Biochemist: The starting design is a nanobody against a Nudix hydrolase domain-containing protein from Bacillales.

Target: MSYHIRVRAGAIIIENGRILLTEYNDPRRGVVYDFPAGGVEPKETIMETVKREAKEEACVDVEVGPLAFVYEYEPQLNGEKFGPTHTLVMMFDCTLQNGTVARMPEKPDHNQTAVKWLPLEQLNDIQLYANIGKQIQDYAINKRNIDLIEEYKL

Starting binder: QVQLQESGGGLVQAGGSLRLSCAASGSITSINDFGWYRQAPGKEREQVAGITSDGSTNYADSVKGRFTISRDNDTVYLQMNSLKPEDTAVYYCAAFELLESGFLRYISYWGQGTQVTVSS

Computed backbone of the complex, before any changes:
Amino acid sequence: MSYHIRVRAGAIIIENGRILLTEYNDPRRGVVYDFPAGGVEPKETIMETVKREAKEEACVDVEVGPLAFVYEYEPQLNGEKFGPTHTLVMMFDCTLQNGTVARMPEKPDHNQTAVKWLPLEQLNDIQLYANIGKQIQDYAINKRNIDLIEEYKL
Amino acid sequence: QVQLQESGGGLVQAGGSLRLSCAASGSITSINDFGWYRQAPGKEREQVAGITSDGSTNYADSVKGRFTISRDNDTVYLQMNSLKPEDTAVYYCAAFELLESGFLRYISYWGQGTQVTVSS
Repeated sequence: MSYHIRVRAGAIIIENGRILLTEYNDPRRGVVYDFPAGGVEPKETIMETVKREAKEEACVDVEVGPLAFVYEYEPQLNGEKFGPTHTLVMMFDCTLQNGTVARMPEKPDHNQTAVKWLPLEQLNDIQLYANIGKQIQDYAINKRNIDLIEEYKL
Repeated sequence: QVQLQESGGGLVQAGGSLRLSCAASGSITSINDFGWYRQAPGKEREQVAGITSDGSTNYADSVKGRFTISRDNDTVYLQMNSLKPEDTAVYYCAAFELLESGFLRYISYWGQGTQVTVSS
């Protein structure tokens, strides 16, 4: 197949009005924030991806809850501002398992400088790799989500 | 870690042709995608053409049928035919390294640009 959509999955982790974010020192943009997330790998389920990425990027073990939202980057409609790869990002509402404390991994990802809890109110005042701060704030209030149906669990 | 150098720009009459080249060097094994972009004075930079690692191509509507992007190893080309004065701009080569971690993290690399001027 000569065309496909790349799928990513990640964690929205909100506690006490704060969200867990990863921080980067981007060479062109300066300090930019992102979520624990990444590409789905071969032979891995989407929920396994969420758990793996949360552990790799923020050293947390998470319980994966419902699907909070799906984000689409369609390159042609967006002038390829993030490159030519058509991408879907599936974000799940997650909670920390007992005994888990977020911290920088020993092998941080490219340009990662921190793992931080930030107040939801600050999301419109910081740089995010995707400008979805308002959507996150709305989700935190309304909690409108849906279930992921997985064939193997039926 | 990736350097891009454009060449092939210049002055050309309307209806003419130019071929731009972009030589990539450095740690290029991690590069997924390349693109050509342009910026006219007082305007925002816009995408002209893109080519993915699997060879798929895409084009802005304003150049479709006139421009062709291609890749030969570490060199990316833009063949520009039937040029119009509206094509006058600085043309930039860009490369994209899509990172596996993060929501939508990528690294972009840009050349210095090459001027294309189309006279009527």

How does it sit on the target?

Structural biologist: It has no reliably predicted placement. The structures and binding effects here are all inferred by computation, not observed. Numbering is sequential along each chain, without an antibody scheme. Each trial edits the best binder so far, the parent sequence.

Biochemist: What do Gly102Gln and Phe103Val do in the binder's CDR3 loop?

Structural biologist: Neither original residue has contacts we can trust. Predicted affinity is lower with the edits, and the placement stays uncertain, leaving no structural explanation.

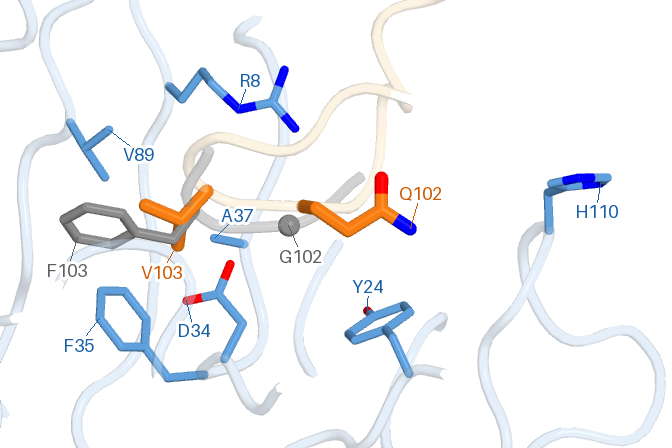
Gly102Gln and Phe103Val, with old side chains gray, new ones orange, and target residues including Arg8 and Phe35 blue. Only one of the repeated predictions is pictured each time, with dashes for its possible hydrogen bonds; only those that persist from model to model count as bonds in the text.

Biochemist: And Ser56Phe, in CDR2?

Structural biologist: The serine's contacts are likewise unknown. Predicted affinity is higher, so this becomes the parent sequence. The binder now has a defined placement, with Phe56 against target Met1 and Tyr3. The ring probably offers them a nonpolar surface that serine lacks.

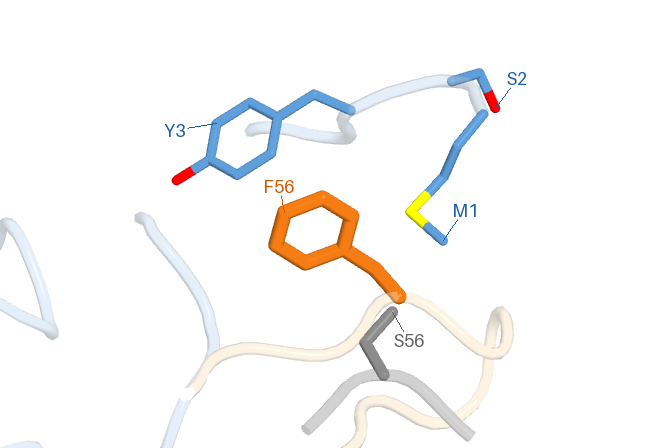
Ser56Phe with target Met1, Ser2 and Tyr3.

Biochemist: What about Phe96Lys with Arg105Met, in CDR3?

Structural biologist: Phe96 lies against the target's Phe82, Gly83 and Pro84. Arg105 touches target Tyr24, Asp34 and Tyr129, and hydrogen-bonds to the His110 backbone. The pair lowers predicted affinity and leaves the placement uncertain. Lysine may suit that nonpolar loop patch poorly, but neither edit is isolated.

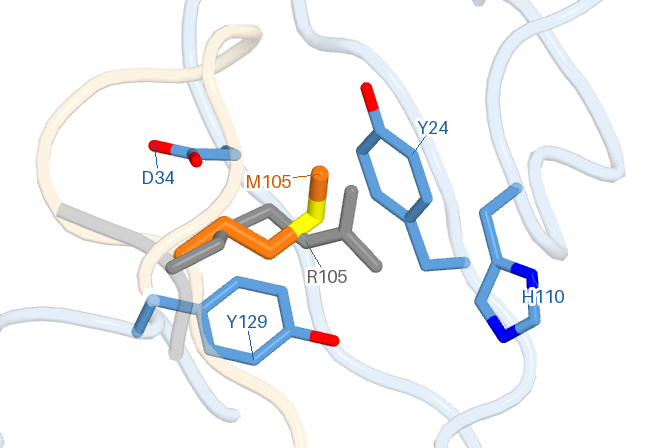
Arg105Met with target Tyr24, Asp34, His110 and Tyr129.

Biochemist: Gly102Leu alone?

Structural biologist: The glycine's backbone hydrogen-bonds to target Arg8, Glu57 and the Ala37 backbone. With leucine, predicted affinity is far lower, and no dependable arrangement emerges. Such a close backbone approach probably leaves little room for a side chain.

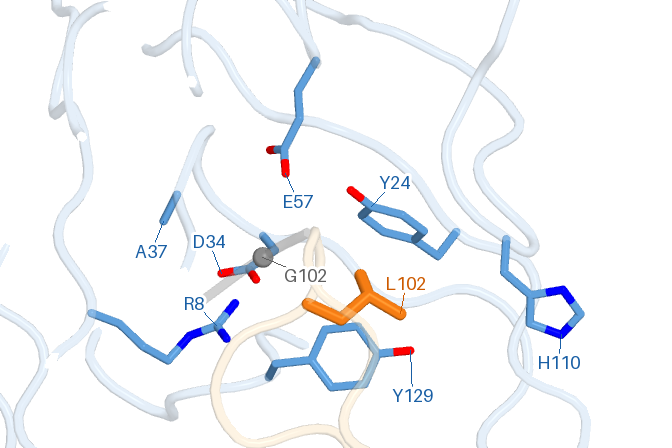
Gly102Leu with target Arg8, Ala37 and Glu57.

Biochemist: How do Phe96Val and Glu100Gln fare?

Structural biologist: Phe96 rests on the target's Phe82 loop, while Glu100 bonds through its backbone to target Arg8 and sits near the similarly charged Glu41. Predicted affinity comes out lower. The new contacts are unresolved; losing the ring may outweigh any relief of charge repulsion.

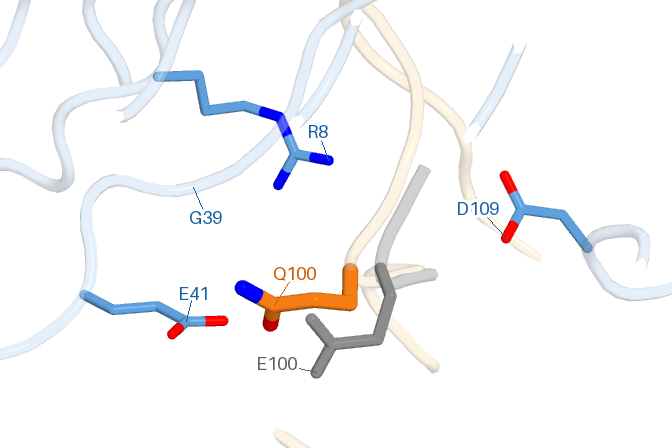
Glu100Gln with target Arg8 and Glu41.

Biochemist: Suppose Gly102Leu comes with Tyr106Arg?

Structural biologist: Gly102 makes its backbone bonds, and Tyr106 leans on target Phe82. Predicted affinity is much lower, with no trustworthy placement. Leucine alone does similar damage, so we learn little about the arginine.

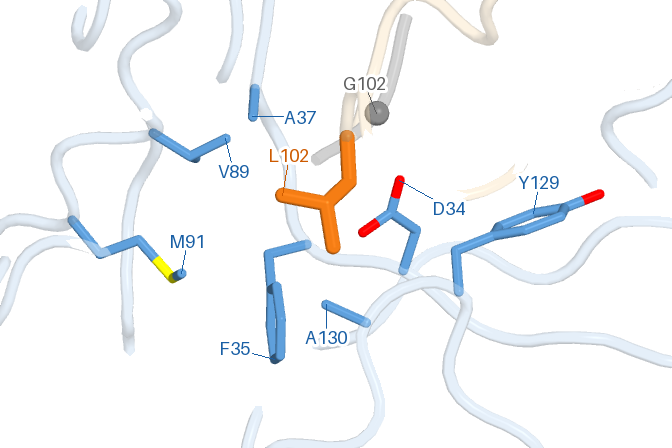
Gly102Leu with target Asp34, Phe35 and Ala37.

Biochemist: What of Leu98Asp, Leu99Ser and Arg105Leu, also in CDR3?

Structural biologist: Leu98 touches target Arg6 and Arg8. Leu99 touches target His110 and bonds through its backbone to Arg8, while Arg105 occupies the target's Asp34 and Tyr129 patch. The result is lower predicted affinity. With the placement uncertain, contacts cannot tell us which edit matters.

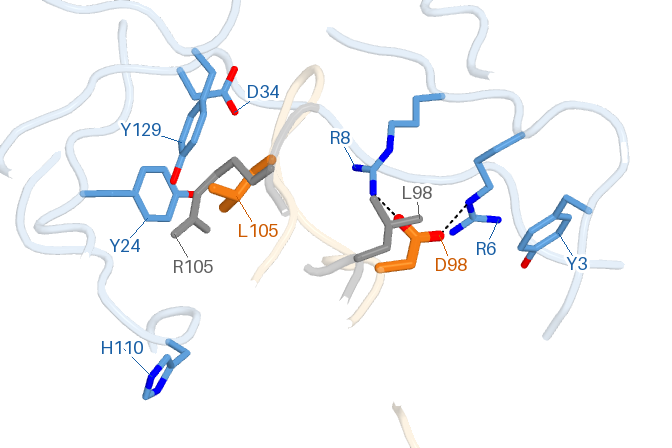
Leu98Asp and Arg105Leu with target Arg6, Arg8, Asp34 and Tyr129.

Biochemist: And Phe103Met with Leu104Phe?

Structural biologist: Phe103 sits in a pocket of target Phe35, Tyr71, Val89, Met91, Ala130 and Ile132, its backbone bonded to Arg8 and Asp34. Leu104 meets target Tyr71, Tyr73, Phe82 and Thr87. Predicted affinity is higher, and both edits carry forward. Met103 keeps those contacts except Ala130, Phe104 keeps leucine's partners, and binder Ile107 gains target Pro27. Flexible methionine may fit the pocket more easily, and phenylalanine may suit its aromatic neighbours, but their contributions are inseparable.

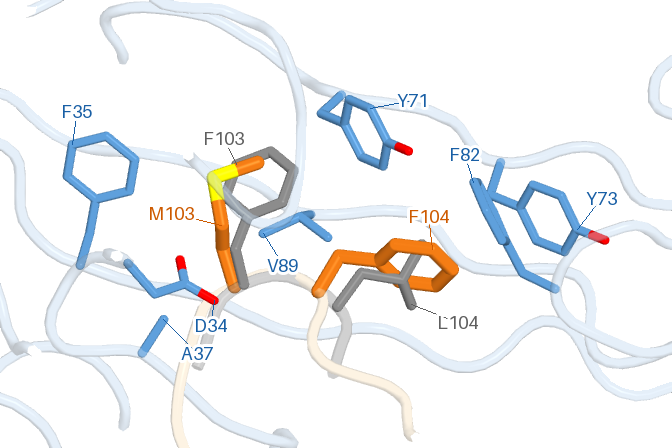
Phe103Met and Leu104Phe with target Phe35, Tyr71, Tyr73 and Phe82.

Biochemist: What happens with Asp33Thr in CDR1, plus Asp54Glu and Gly55Pro in CDR2?

Structural biologist: Asp33 touches target Pro84 and hydrogen-bonds to Thr85. Asp54 grazes target Met1 and His4, and Gly55 only brushes Met1. Predicted affinity is far lower, and the placement becomes unreliable. Losing the aspartate's bond or straining CDR2 with proline could each contribute.

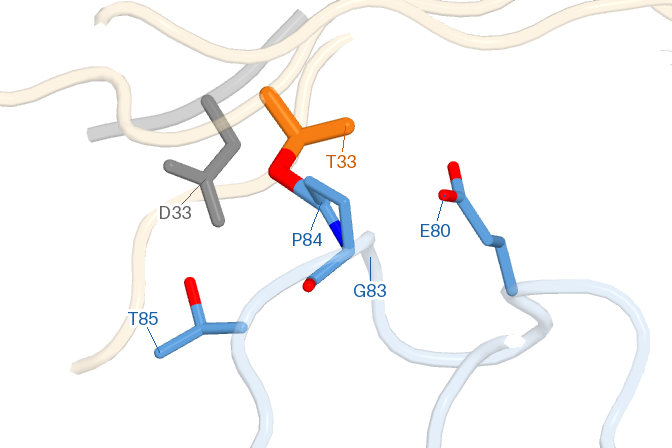
Asp33Thr with target Pro84 and Thr85.

Biochemist: Back in CDR3, Ser101Met, Arg105Ile and Tyr109Leu?

Structural biologist: Ser101 hydrogen-bonds to target Tyr24 and Asp109, and Arg105 forms a salt bridge with that aspartate. Binder Tyr109 has no consistent contact. Together the edits give much lower predicted affinity. Met101 lies against target Glu56, Glu57 and Asp109 without serine's bonds, Ile105 keeps its packing but loses its polar links, and Leu109 finds no lasting partner. Nonpolar methionine plausibly suits that acidic patch poorly.

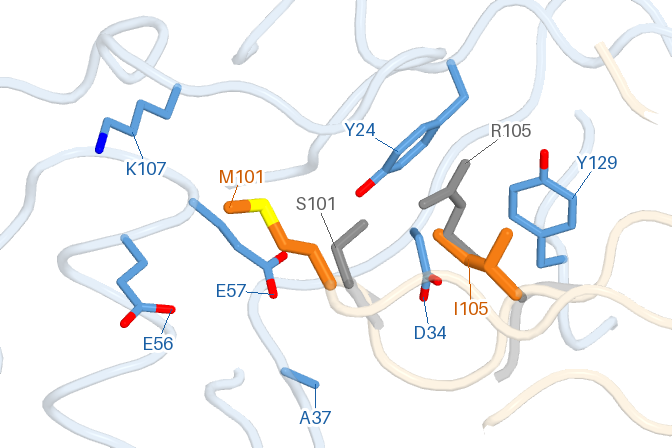
Ser101Met and Arg105Ile with target Tyr24, Asp34, Glu56 and Glu57.

Biochemist: How about Glu100Ser with Arg105Pro?

Structural biologist: Glu100 has its backbone bond to target Arg8, and Arg105 its links to target Asp109 and His110. Predicted affinity is higher, making this the parent sequence. Ser100 hydrogen-bonds to target Asp109 through side chain and backbone, and binder Ser101 gains a backbone bond to Arg8. Pro105 touches only target Tyr129. The serine may replace arginine's hold on Asp109 while proline steadies the loop.

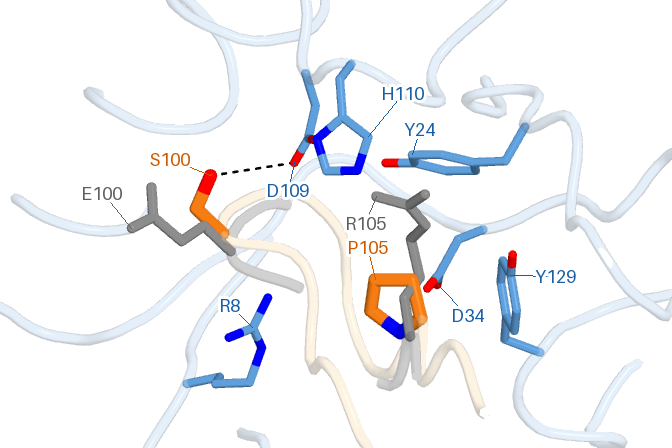
Glu100Ser and Arg105Pro with target Arg8, Asp109 and Tyr129.

Biochemist: Gly50Ala in CDR2, with Phe96Tyr and Gly102Trp?

Structural biologist: Gly50 skims target Glu80 and Pro84, Phe96 touches target Phe82 and Gly83, and Gly102 has its backbone bonds. This time predicted affinity is far lower. No clear placement emerges, and tryptophan crowding the glycine's site is a likely cause, though not isolated.

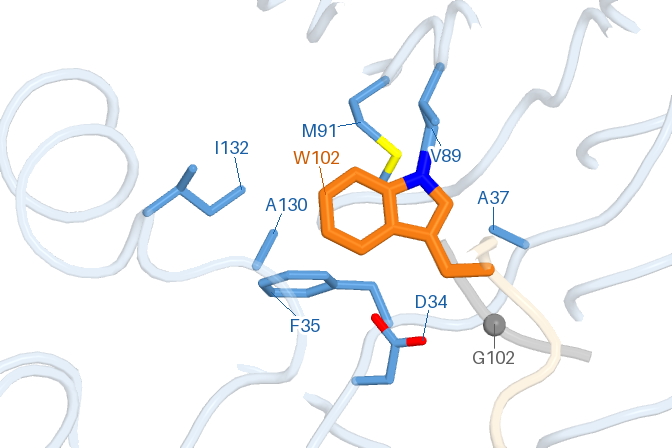
Gly102Trp with target Asp34, Phe35 and Ala37.

Biochemist: What do Ile31Asn in CDR1 and Ser53Asp in CDR2 do?

Structural biologist: Neither old residue consistently touches the target. Predicted affinity is about unchanged, so the parent sequence stays. Asn31 remains unengaged, while Asp53 forms a salt bridge with target Arg6. The cost of stripping water from those charges may offset their attraction.

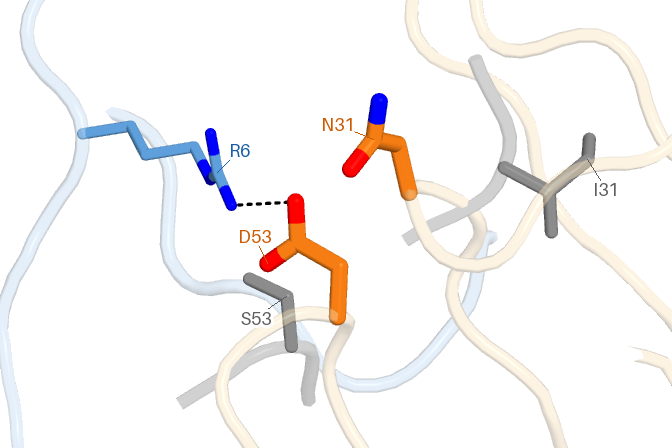
Ile31Asn and Ser53Asp with target Arg6.

Biochemist: And Gly50Met with Gly102Tyr?

Structural biologist: Gly50 lightly meets target Glu80 and Pro84; Gly102 bonds to target Arg8, Ala37 and Glu57. The pair has much lower predicted affinity and no settled placement. That again fits a lack of room at binder position 102, though methionine could contribute.

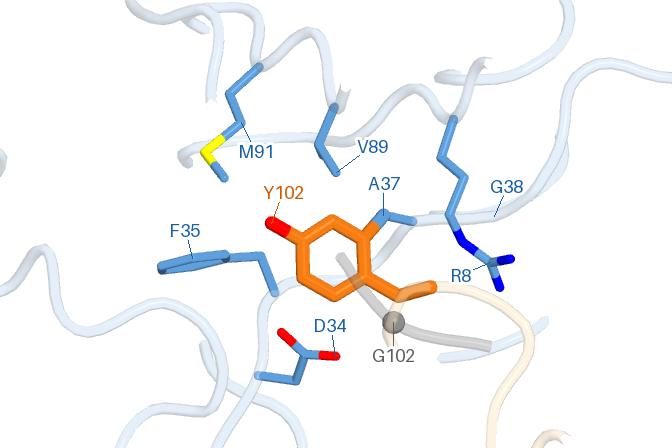
Gly102Tyr with target Arg8, Ala37 and Gly38.

Biochemist: What about Ile31Asn, Leu99Arg and Tyr106Pro?

Structural biologist: Ile31 has no regular partner, Leu99 now touches target Tyr24, Asp109 and Asn111, and Tyr106 rests on target Phe82. Predicted affinity is higher, and all three are kept. Arg99 retains the backbone bond to target Arg8, forms a salt bridge with Asp34 and lies against Tyr129. Pro106 only grazes Phe82, but binder Pro105 now meets it, and Phe104 gains a backbone bond to target Ala130. Asn31 stays unengaged. Charge pairing and a reshaped loop may both help.

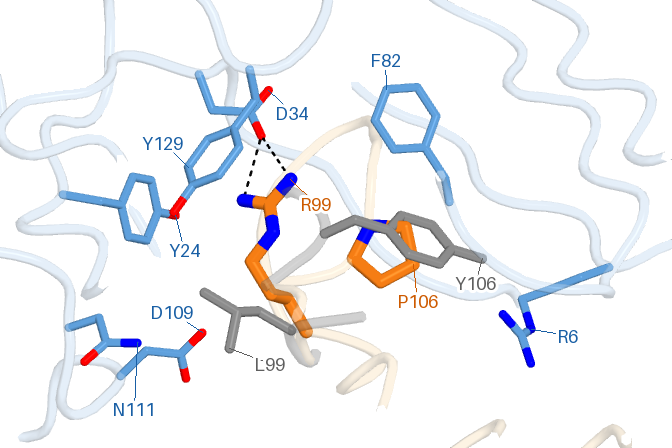
Leu99Arg and Tyr106Pro with target Asp34, Phe82 and Tyr129.

Biochemist: How do Arg99Lys, Gly102Leu and Phe104Ile compare?

Structural biologist: Arg99 holds target Asp34, Gly102 makes its backbone bonds, and Phe104 sits in the target's aromatic patch. Predicted affinity ends up far lower. Lys99 has no stable contact, Leu102 loses the bonds to target Ala37 and Glu57 and instead meets Tyr24, Asp34 and Tyr129, and Ile104 loses target Phe82 and Ala130. Leucine may displace the loop, though all three positions lose interactions.

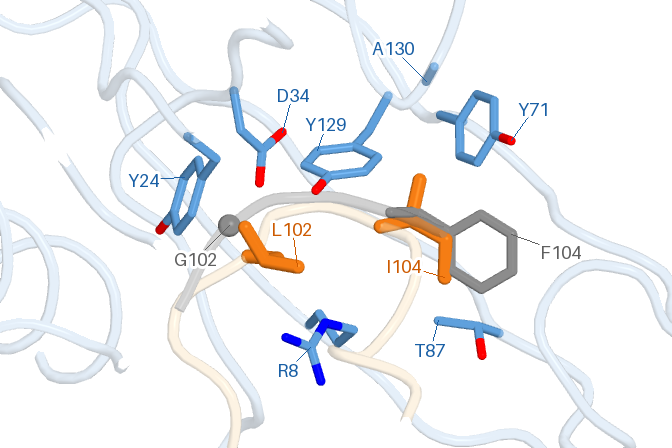
Gly102Leu and Phe104Ile with target Arg8, Asp34, Tyr71 and Tyr129.

Biochemist: Asn32Leu, Ser53Asp and Glu97Asp, one in each CDR?

Structural biologist: Asn32 has no consistent contact, Ser53 brushes target Arg6, and Glu97 brushes target His110. This set has higher predicted affinity and becomes the parent sequence. Asp53 forms a salt bridge with Arg6, while Leu32 and Asp97 have no lasting partners. Binder Ile107 gains target Tyr129, and Leu98 loses Arg6. The same bridge came without a gain earlier, so the contacts do not fully explain this.

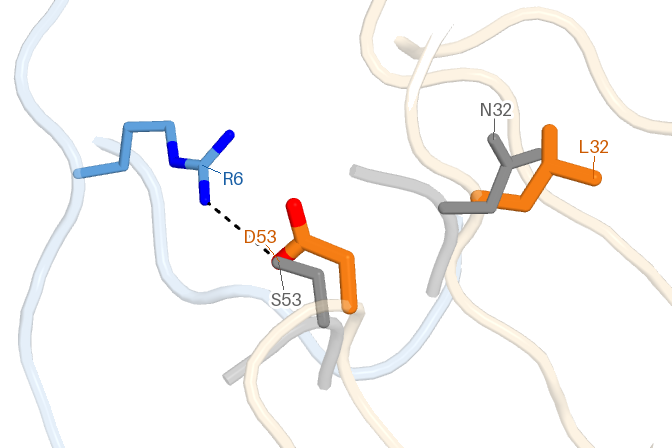
Asn32Leu and Ser53Asp with target Arg6.

Biochemist: And Phe56Ile with Pro105Ala?

Structural biologist: Phe56 rests on target Tyr3, and Pro105 on target Phe82, Tyr129 and Ala130. Predicted affinity is much lower. Ile56 touches target Met1 instead, Ala105 loses Ala130, and binder Arg99 loses its bonds to target Arg8 and Asp34. Lost aromatic packing, a looser CDR3, or both may be responsible.

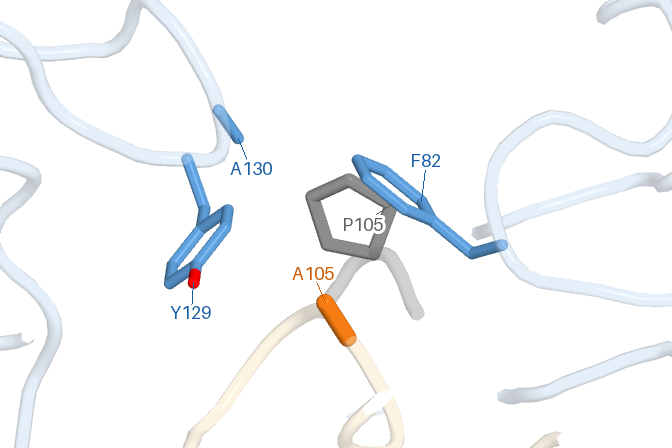
Pro105Ala with target Phe82, Tyr129 and Ala130.

Biochemist: Which design is best overall?

Structural biologist: The one carrying Ile31Asn, Asn32Leu, Ser53Asp, Ser56Phe, Glu97Asp, Leu99Arg, Glu100Ser, Phe103Met, Leu104Phe, Arg105Pro and Tyr106Pro. Its predicted affinity is far higher than the starting design's, and its interface is confidently modelled.

Final binder: QVQLQESGGGLVQAGGSLRLSCAASGSITSNLDFGWYRQAPGKEREQVAGITDDGFTNYADSVKGRFTISRDNDTVYLQMNSLKPEDTAVYYCAAFDLRSSGMFPPISYWGQGTQVTVSS

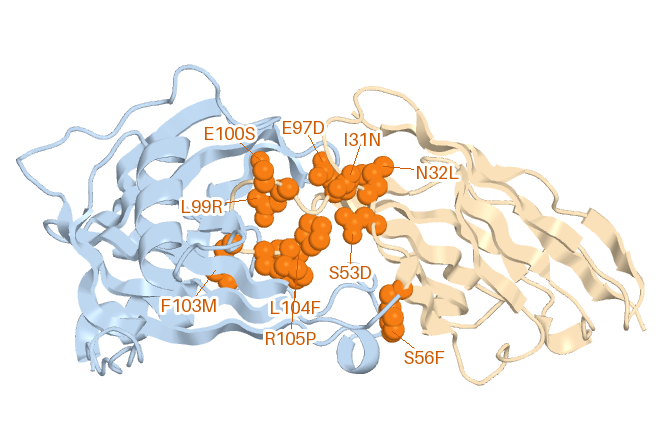
The final complex, with the target pale blue, the binder pale orange and side chains that differ from the start as orange spheres.

Biochemist: So what does this target want from a binder?

Structural biologist: The predictions favor an interface carried mainly by CDR3, with Gly102 bringing its backbone close to target Arg8, Ala37 and Glu57. Before that glycine they favor polar side chains: Arg99 to pair with target Asp34, and small hydrogen-bonding serines at 100 and 101 for target Asp109. After it they favor nonpolar ones: flexible Met103 in the pocket, aromatic Phe104 among target Tyr71, Tyr73 and Phe82, and rigid Pro105 against target Tyr129.

Around this core, they favor binder rings at 56 and 96, facing target Tyr3 and Phe82, and aspartates at 33 and, less certainly, 53, facing target Thr85 and Arg6. Only positions 56 and 102 are tested alone, so the other preferences rest on grouped edits.

Above all, the predictions argue against a bulky side chain at binder position 102. They also discourage a large nonpolar residue at 101 and removing the rings at 56, 96 or 104.